The target is a DUF1488 domain-containing protein from Paraburkholderia sp. PGU19.

Target sequence: MAASNELRIMRRGGDLFFNHVYDDTILMIQVTHECLADVFGSEGAPDQDVKTLQANLSAIVKVATEKALRGEASPIRVTVADF

Starting minibinder sequence: SLKEALIDELAKISAEDVEKTPENADSKLAKIIGILLVSLMDEEEVDKFIEELRKNANNLEARKKLIEKLVDYLEKEDPKMFKNIMKEFEKAIN

In silico complex, binder last:
Amino acid sequence: MAASNELRIMRRGGDLFFNHVYDDTILMIQVTHECLADVFGSEGAPDQDVKTLQANLSAIVKVATEKALRGEASPIRVTVADF
Amino acid sequence: SLKEALIDELAKISAEDVEKTPENADSKLAKIIGILLVSLMDEEEVDKFIEELRKNANNLEARKKLIEKLVDYLEKEDPKMFKNIMKEFEKAIN
């Protein structure tokens, strides 16, 4: 049975979480509801937040990776302040 | 085996510690639980998993079986992530 290629995104506490592998390290990334709404324009419904995250994944991962390289431990929080 | 050791160690984590994840993973082992949950479950499934751990608070073998099913499922469904989790665990115990 083939493994899924889709990004698995879990919603918890209003925020979205996903795992990203960078340089053999697992980064657990948390994107706040406010960031999706205020930075990326999500309308706020759960499905819209997921679509917004997926549409802006490169920018989100770039910020999270930079924070991880500076020593932040997982979960790496991506917030409005990071933009 | 390393997989059996992972299951044994993760089974010791309380339902209360799991409930804090993924937001508040205070240890390397709690982080691994968080990674597993994010990889495999939606919010509703996490709540059911926590409930099962709570029901079995005094039954380590039942908790081991719950963790084993989760680890086995990850290994089958996402072997690349499974390999990465095993690397994280090996670092955590060394």
């Amino acid at each position: 049975m083939a493994a899924s290629n889709e990004l698995r995104i879990m919603r918890r506490g209003g925020d979205l979480f996903f795992n990203h592998v960078y340089d053999d390290t697992i980064l657990m990334i948390q994107v706040t509801h406010e960031c999706l709404a205020d930075v990326f324009g999500s309308e706020g419904a759960p499905d819209q937040d997921v679509k917004t995250l997926q549409a802006n994944l490169s920018a989100i991962v770039k910020v999270a990776t930079e924070k991880a390289l500076r020593g932040e431990a997982s979960p790496i929080r991506v917030t409005v302040a990071d933009f | 085996s390393l997989k059996e050791a992972l299951i044994d160690e993760l089974a010791k984590i309380s339902a209360e510690d799991v409930e804090k994840t993924p937001e508040n993973a205070d240890s390397k082992l709690a982080k691994i639980i968080g990674i597993l949950l994010v990889s495999l479950m939606d919010e509703e499934e996490v709540d059911k998993f926590i409930e099962e751990l709570r029901k079995n608070a005094n039954n380590l073998e039942a908790r081991k079986k719950l963790i084993e099913k989760l680890v086995d499922y990850l290994e089958k469904e996402d072997p690349k992530m499974f390999k990465n989790i095993m690397k994280e665990f090996e670092k955590a115990i060394n």

All structures and outcomes here come from computed predictions of the interface, with no affinities measured.

## Round 1: S39V

Predicted binding strength for the S39V variant seems lower than for the parent, which for now is the starting design. S39, in the binder's helix 3, hydrogen bonds to target N19. Valine has no hydroxyl, and its only contact is a backbone hydrogen bond to target R8. The likely cost is a nonpolar group sitting where N19 had a polar partner, and the parent keeps its serine.

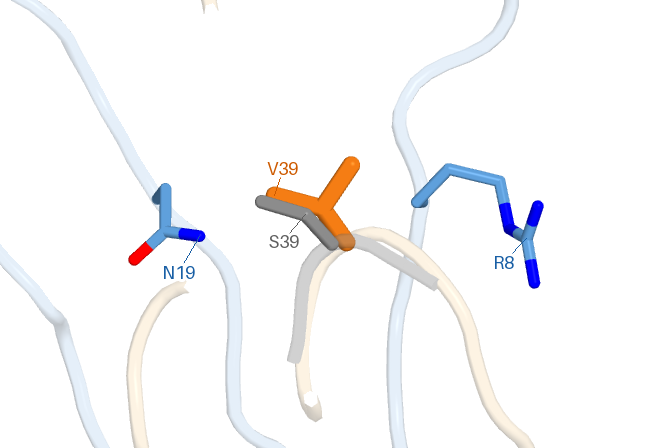
S39V beside target R8 and N19, with the old side chain in gray, the new one in orange and target residues in blue. In every panel, a dashed line is a polar contact in that particular model; the description keeps to bonds found in a majority of the models.

## Round 2: M41A

Modelled affinity after M41A stands above that of the parent. M41, in the binder loop after helix 3, only grazes target M10, whereas alanine rests against target R8 and I9. Elsewhere, binder M81 picks up target N19, while binder V38 loses target M10. A long side chain that contributes little can get in the way, and trimming it plausibly lets this loop sit closer to the target. The M41A variant becomes the parent.

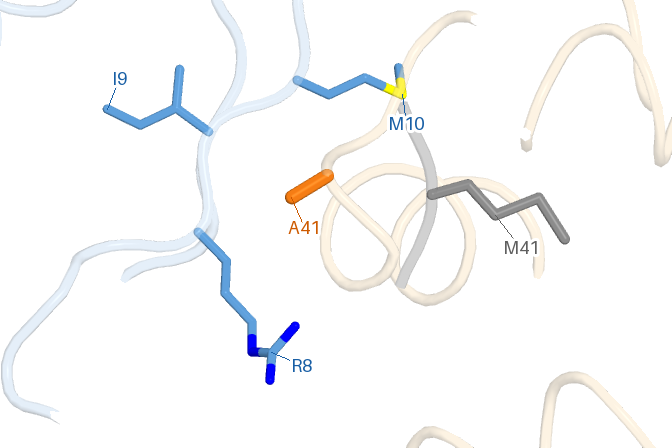
M41A shown with target R8, I9 and M10.

## Round 3: N84H

Between the parent and the N84H variant, neither is predicted to be the better binder. N84, in binder helix 6, lies against target V21 and I26. Histidine keeps both contacts and also reaches target D24, forming a hydrogen bond. That bond brings no evident gain, perhaps because it merely replaces bonds to water. N84 stays.

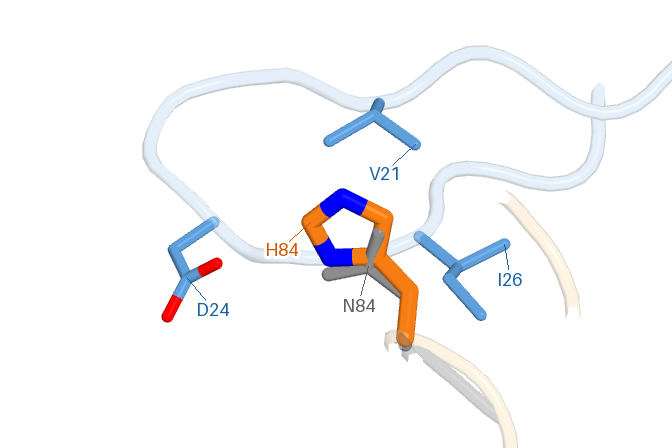
N84H alongside target V21, D24 and I26.

## Round 4: D78N

The thing to know about D78N is that it greatly weakens the predicted interaction. D78, in the binder loop between helices 5 and 6, forms a salt bridge with target R8. Asparagine has no lasting contact with the target, and the return of binder V38 to target M10 does not compensate. Since the two side chains are nearly the same size and shape, the negative charge is probably what matters. The parent retains D78.

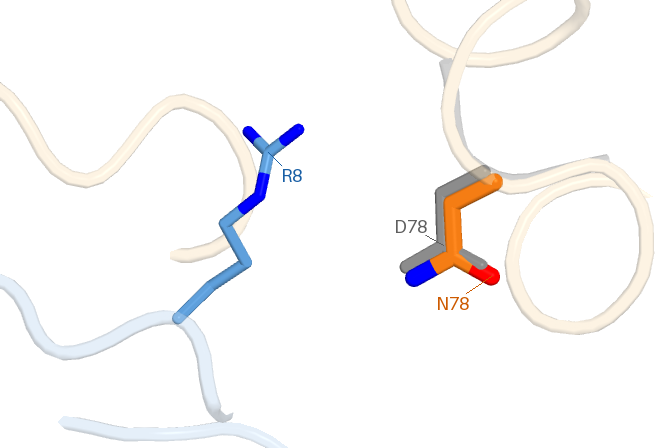
D78N shown with target R8.

## Round 5: V38L

Computed binding for V38L looks far weaker than for the parent. V38, in binder helix 3, sits against the target strand residues F17, F18, N19 and M28. Leucine trades F18 for M10, and binder K31 and I35 gain contacts nearby. Farther along the interface, however, binder T21 and E23 lose their polar links to target R12, and binder P22 loses target M28. The longer side chain may change how the helix seats, at the expense of that region. Valine stays.

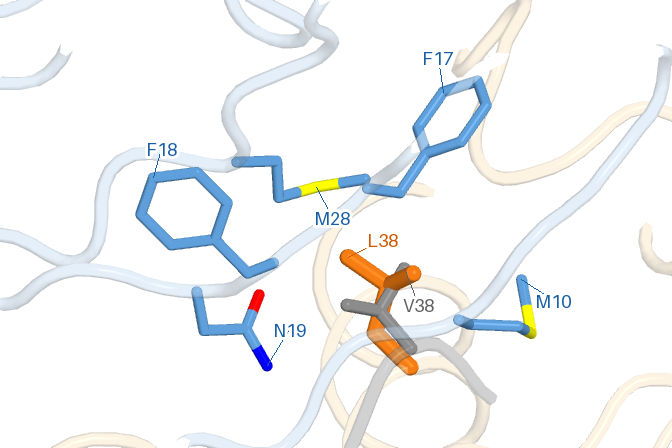
V38L among target M10, F17, F18, N19 and M28.

## Round 6: K91L

Expected affinity after K91L stands level with that of the parent. K91, near the end of binder helix 6, only brushes target D24 and T25 in this parent, and leucine makes no consistent contact. There seems to be little to lose here and nothing for a hydrophobic group to grip. The substitution is not kept.

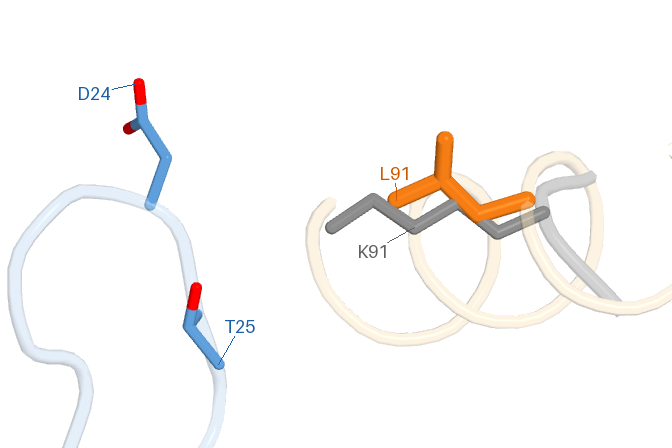
K91L shown with target D24 and T25.

## Round 7: K91T

Of the parent and the K91T variant, the predictions favor neither. Threonine also gives up the lysine's faint contact with target D24 and T25. In helix 3, binder K31 gains a hydrogen bond to the backbone of target I26 and a contact with target S74, and binder I35 meets target N19, but these additions do not show in the outcome. K91 remains.

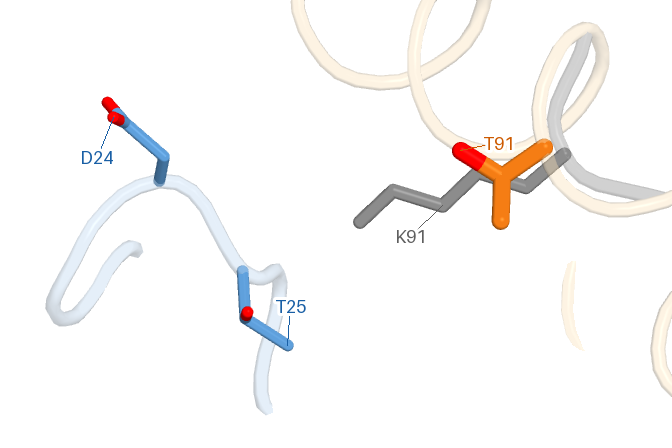
K91T shown with target D24 and T25.

## Round 8: E43M

E43M is predicted to weaken the interaction relative to the parent. E43, in binder helix 4, has only a glancing contact with target R11 here. Methionine lies against target M10 and R12, and binder V38 regains M10, but the salt bridge from binder D47 to target R12 disappears. Removing an acid near two arginines and disturbing a neighboring ion pair may cost more than the extra packing returns. Glutamate is retained.

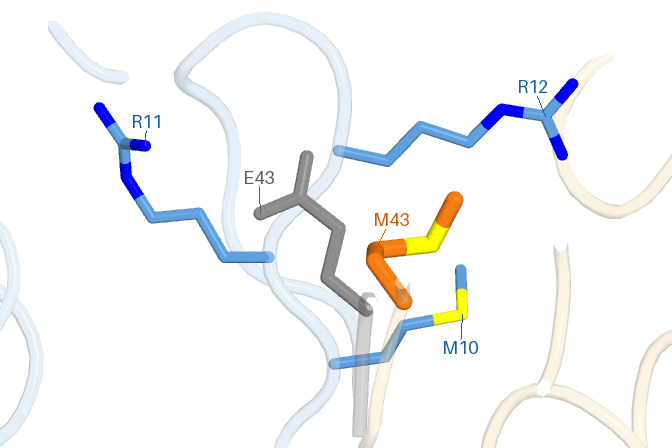
E43M beside target M10, R11 and R12.

## Round 9: P22F

Predicted binding strength for the P22F variant seems higher than for the parent. P22, at the end of binder helix 2, touches target M10, F17 and M28. Phenylalanine keeps all three and adds target R12. An aromatic ring suits a patch made of two methionines and a phenylalanine, and it can also lie along an arginine side chain.

The surrounding contacts rearrange too. Binder E19, T21 and E23 lose their polar links to target R12, while binder A25 gains a backbone-to-backbone hydrogen bond with target S74. Binder K31 now touches S74 and bonds to the backbone of target I26. The gain may come from the ring, this reseating or both. P22F joins M41A in the new parent.

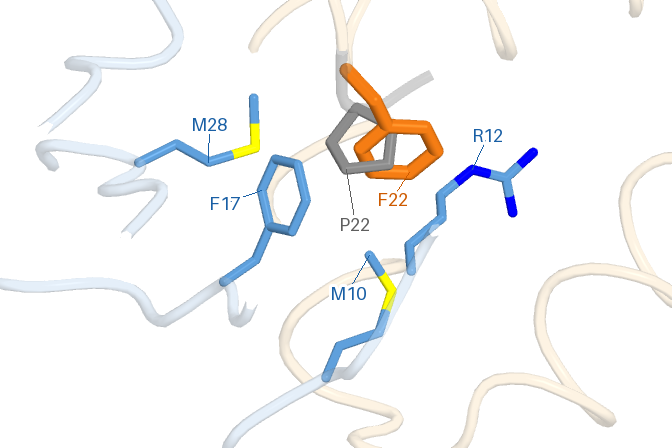
P22F among target M10, R12, F17 and M28.

## Round 10: N24R

Modelled affinity after N24R is level with that of the parent. In this binder loop, asparagine and arginine alike only skim target A73, S74 and P75, none of which offers a countercharge. Binder F22 loses its contact with target M28, at no apparent cost. N24 stays.

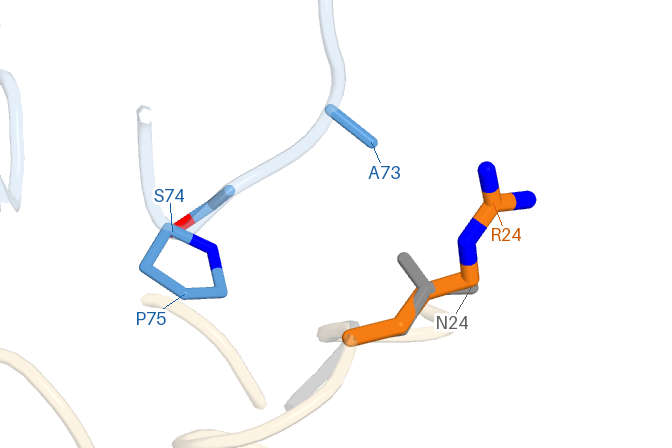
N24R near target A73, S74 and P75.

## Round 11: N84H

With N84H tried on the parent that now carries F22, neither design is expected to bind better than the other. Both side chains rest on target V21 and I26, and this time histidine makes no bond to target D24. The outcome is the same with or without that bond, which suggests it was worth little. Asparagine is kept.

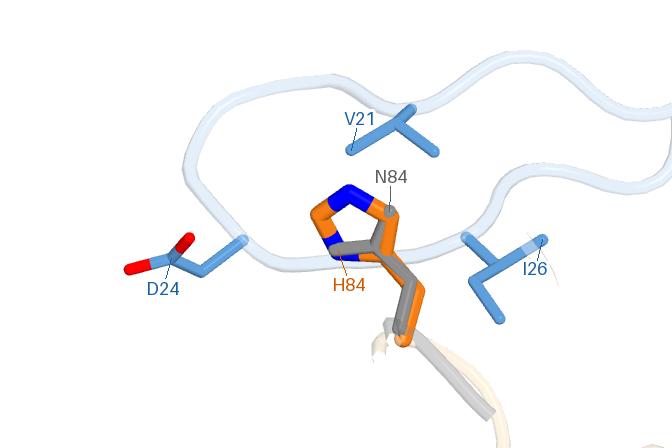
N84H on the F22 parent, with target V21, D24 and I26.

## Round 12: T21A

T21A leaves the predicted interaction about where the parent has it. T21, in binder helix 2, is only marginally in touch with target M28, S74 and P75, and the same is true of alanine. The threonine hydroxyl apparently does little for this interface. The parent is unchanged.

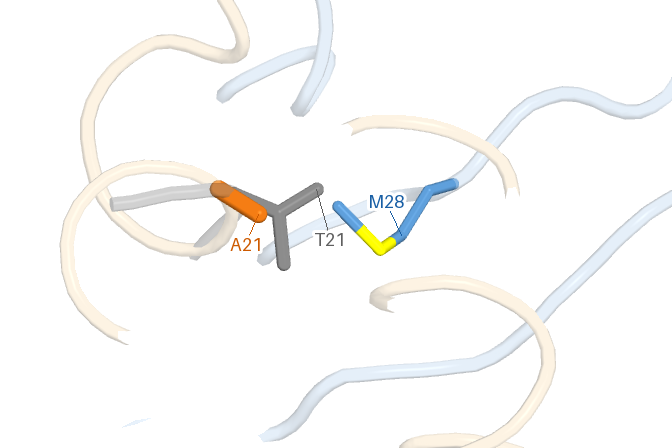
T21A shown with target M28.

## Round 13: Y73F

Computed binding strength for Y73F seems level with the parent. Either ring, in binder helix 5, only grazes target R8. In the variant, R8 loses both its backbone hydrogen bond with binder E77 and its salt bridge with binder D78. Given round 4, a penalty would be natural, and the contacts do not explain its absence, although D78 still carries its charge here. Y73 is retained.

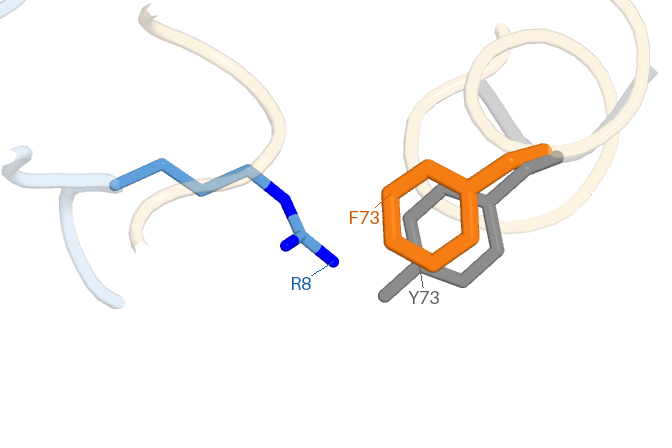
Y73F near target R8.

## Round 14: V38I

Predicted affinity after V38I stands even with that of the parent. Isoleucine touches the same target residues as valine now does: M10, F17, F18, N19 and M28. It shares valine's branching at the beta carbon, which leucine lacks, so shape may matter more than volume here. That comparison is tentative because leucine was tried on an earlier parent. V38 stays.

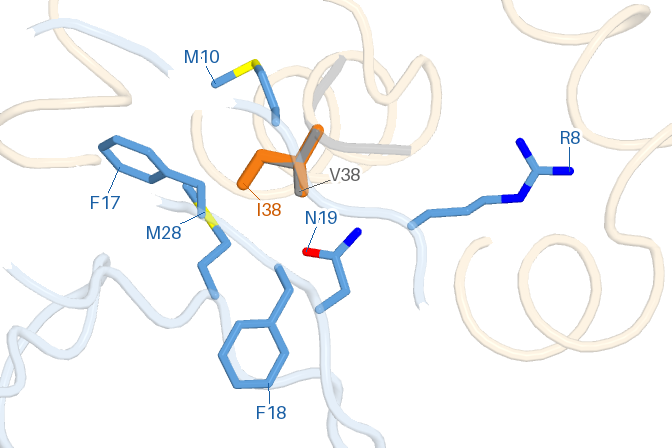
V38I with target R8, M10, F17, F18, N19 and M28.

## Round 15: D47F

Of the parent and the D47F variant, neither comes out as the better predicted binder. D47, in binder helix 4, forms a salt bridge with target R12, while phenylalanine finds no stable contact. The bridge thus looks dispensable in this parent, which is a reason not to blame the E43M result on its loss alone. The substitution is not carried forward.

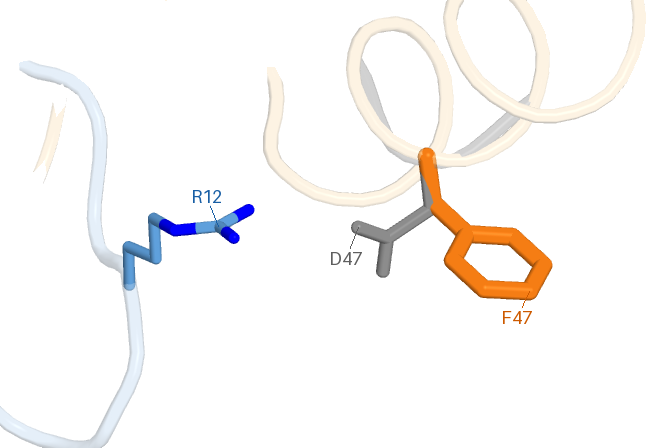
D47F shown with target R12.

## Round 16: I35W

The thing to know about I35W is that it leaves modelled binding much like the parent's. I35, in binder helix 3, makes a backbone hydrogen bond to target N19 and lies against N19 and I26. Tryptophan preserves these and reaches target M28, and binder E88 gains a hydrogen bond to target T25. However, binder K31 loses its bond to target I26 and binder V38 loses target M10, so gains and losses may cancel. I35 remains.

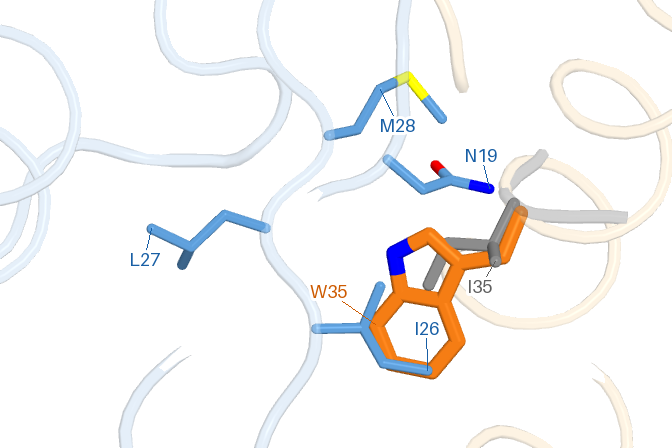
I35W beside target N19, I26, L27 and M28.

## Round 17: E19Q

Expected binding strength for E19Q seems on a par with the parent. E19, in binder helix 2, now hardly reaches target R12, and glutamine behaves likewise, while binder V38 slips off target M10. Unlike D78, this acid has no salt bridge to lose, which may be why neutralizing it is tolerated. The parent keeps E19.

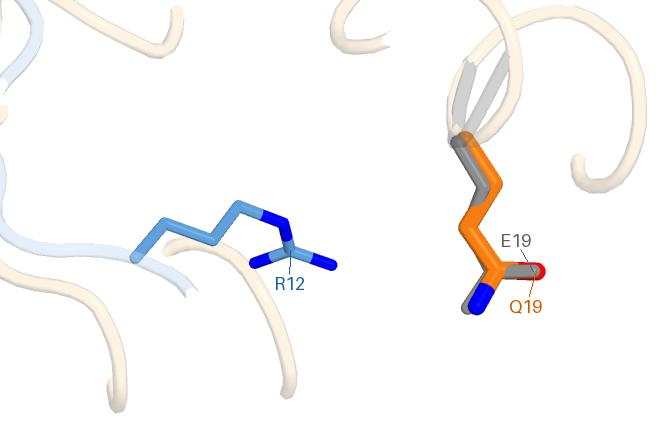
E19Q near target R12.

## Round 18: V46I

Computed affinity after V46I stands level with that of the parent. Both residues, in binder helix 4, rest on target M10. Binder E43 gains a contact with target R12 and a hydrogen bond to the backbone of target G13, but binder F22 loses target M28 and binder A41 leaves target R8 and I9. The extra carbon appears to redistribute contacts without a net benefit. Valine is kept.

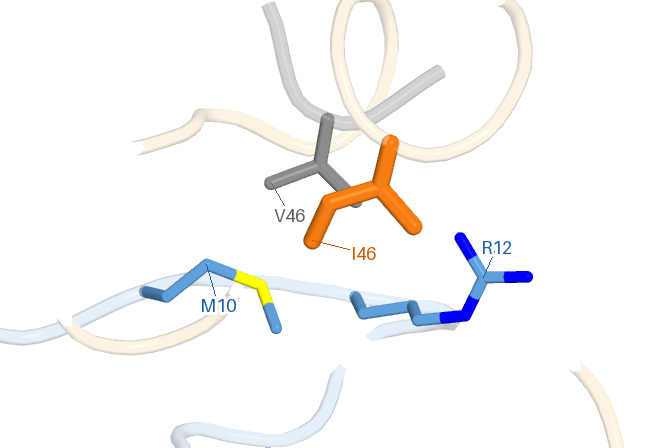
V46I alongside target M10 and R12.

## Round 19: I35F

Between the parent and the I35F variant, the predictions pick neither. Phenylalanine retains isoleucine's contacts with target N19 and I26, including the backbone hydrogen bond, and adds target M28. Binder D78 gains packing against target R8, while the hydrogen bonds from binder K31 to target I26 and from binder E77 to R8 are lost. As with tryptophan, the ring seems to fit without helping, and it is not adopted.

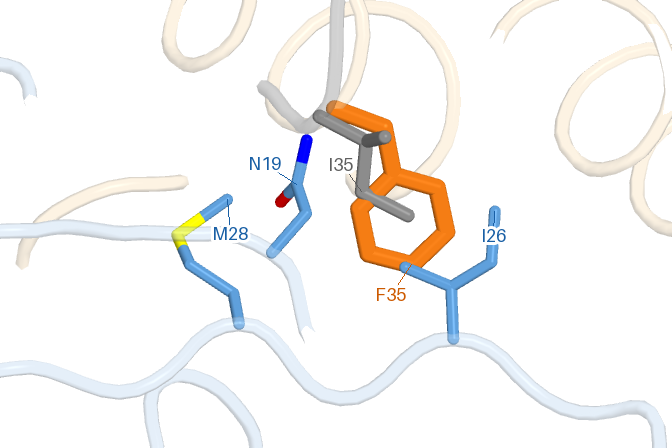
I35F beside target N19, I26 and M28.

## What this target wants from a binder

The best design carries M41A and P22F, and it is predicted to bind far better than the starting design, with a confidently modelled interface.

Final sequence: SLKEALIDELAKISAEDVEKTFENADSKLAKIIGILLVSLADEEEVDKFIEELRKNANNLEARKKLIEKLVDYLEKEDPKMFKNIMKEFEKAIN

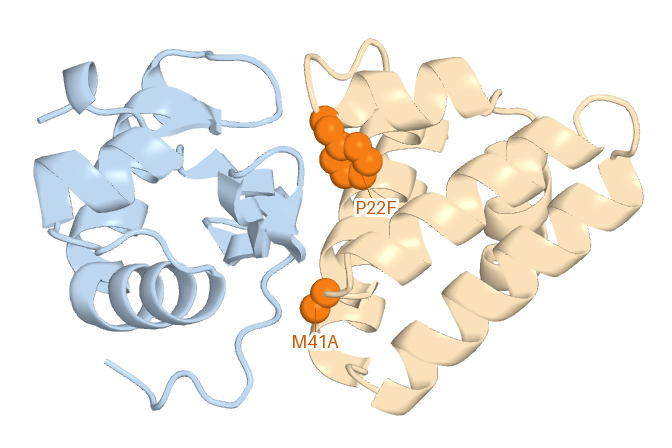
The final complex, with the target in pale blue, the binder in pale orange and the side chains from M41A and P22F as orange spheres.

The predictions favor a hydrophobic center laid across the target's strands. Binder F22, V38 and V46 together cover the patch around target M10, F17 and M28, while binder I35, M81, N84 and I85 gather around target I26. Position 22 does better with phenylalanine than proline, and loop position 41 does better with alanine than methionine. Position 38 suits a beta-branched residue, either valine or isoleucine. Position 35 accepts aromatic rings but gains nothing from them.

Around that center, the predictions favor serine at binder position 39 to pair with target N19, aspartate at 78 facing target R8, and glutamate at 43 near target R11. The substitutions tried at binder positions 19, 21, 24, 47, 73, 84 and 91 make little difference to predicted binding. The main things to avoid are neutralizing D78 and putting leucine at 38, followed by the nonpolar replacements S39V and E43M.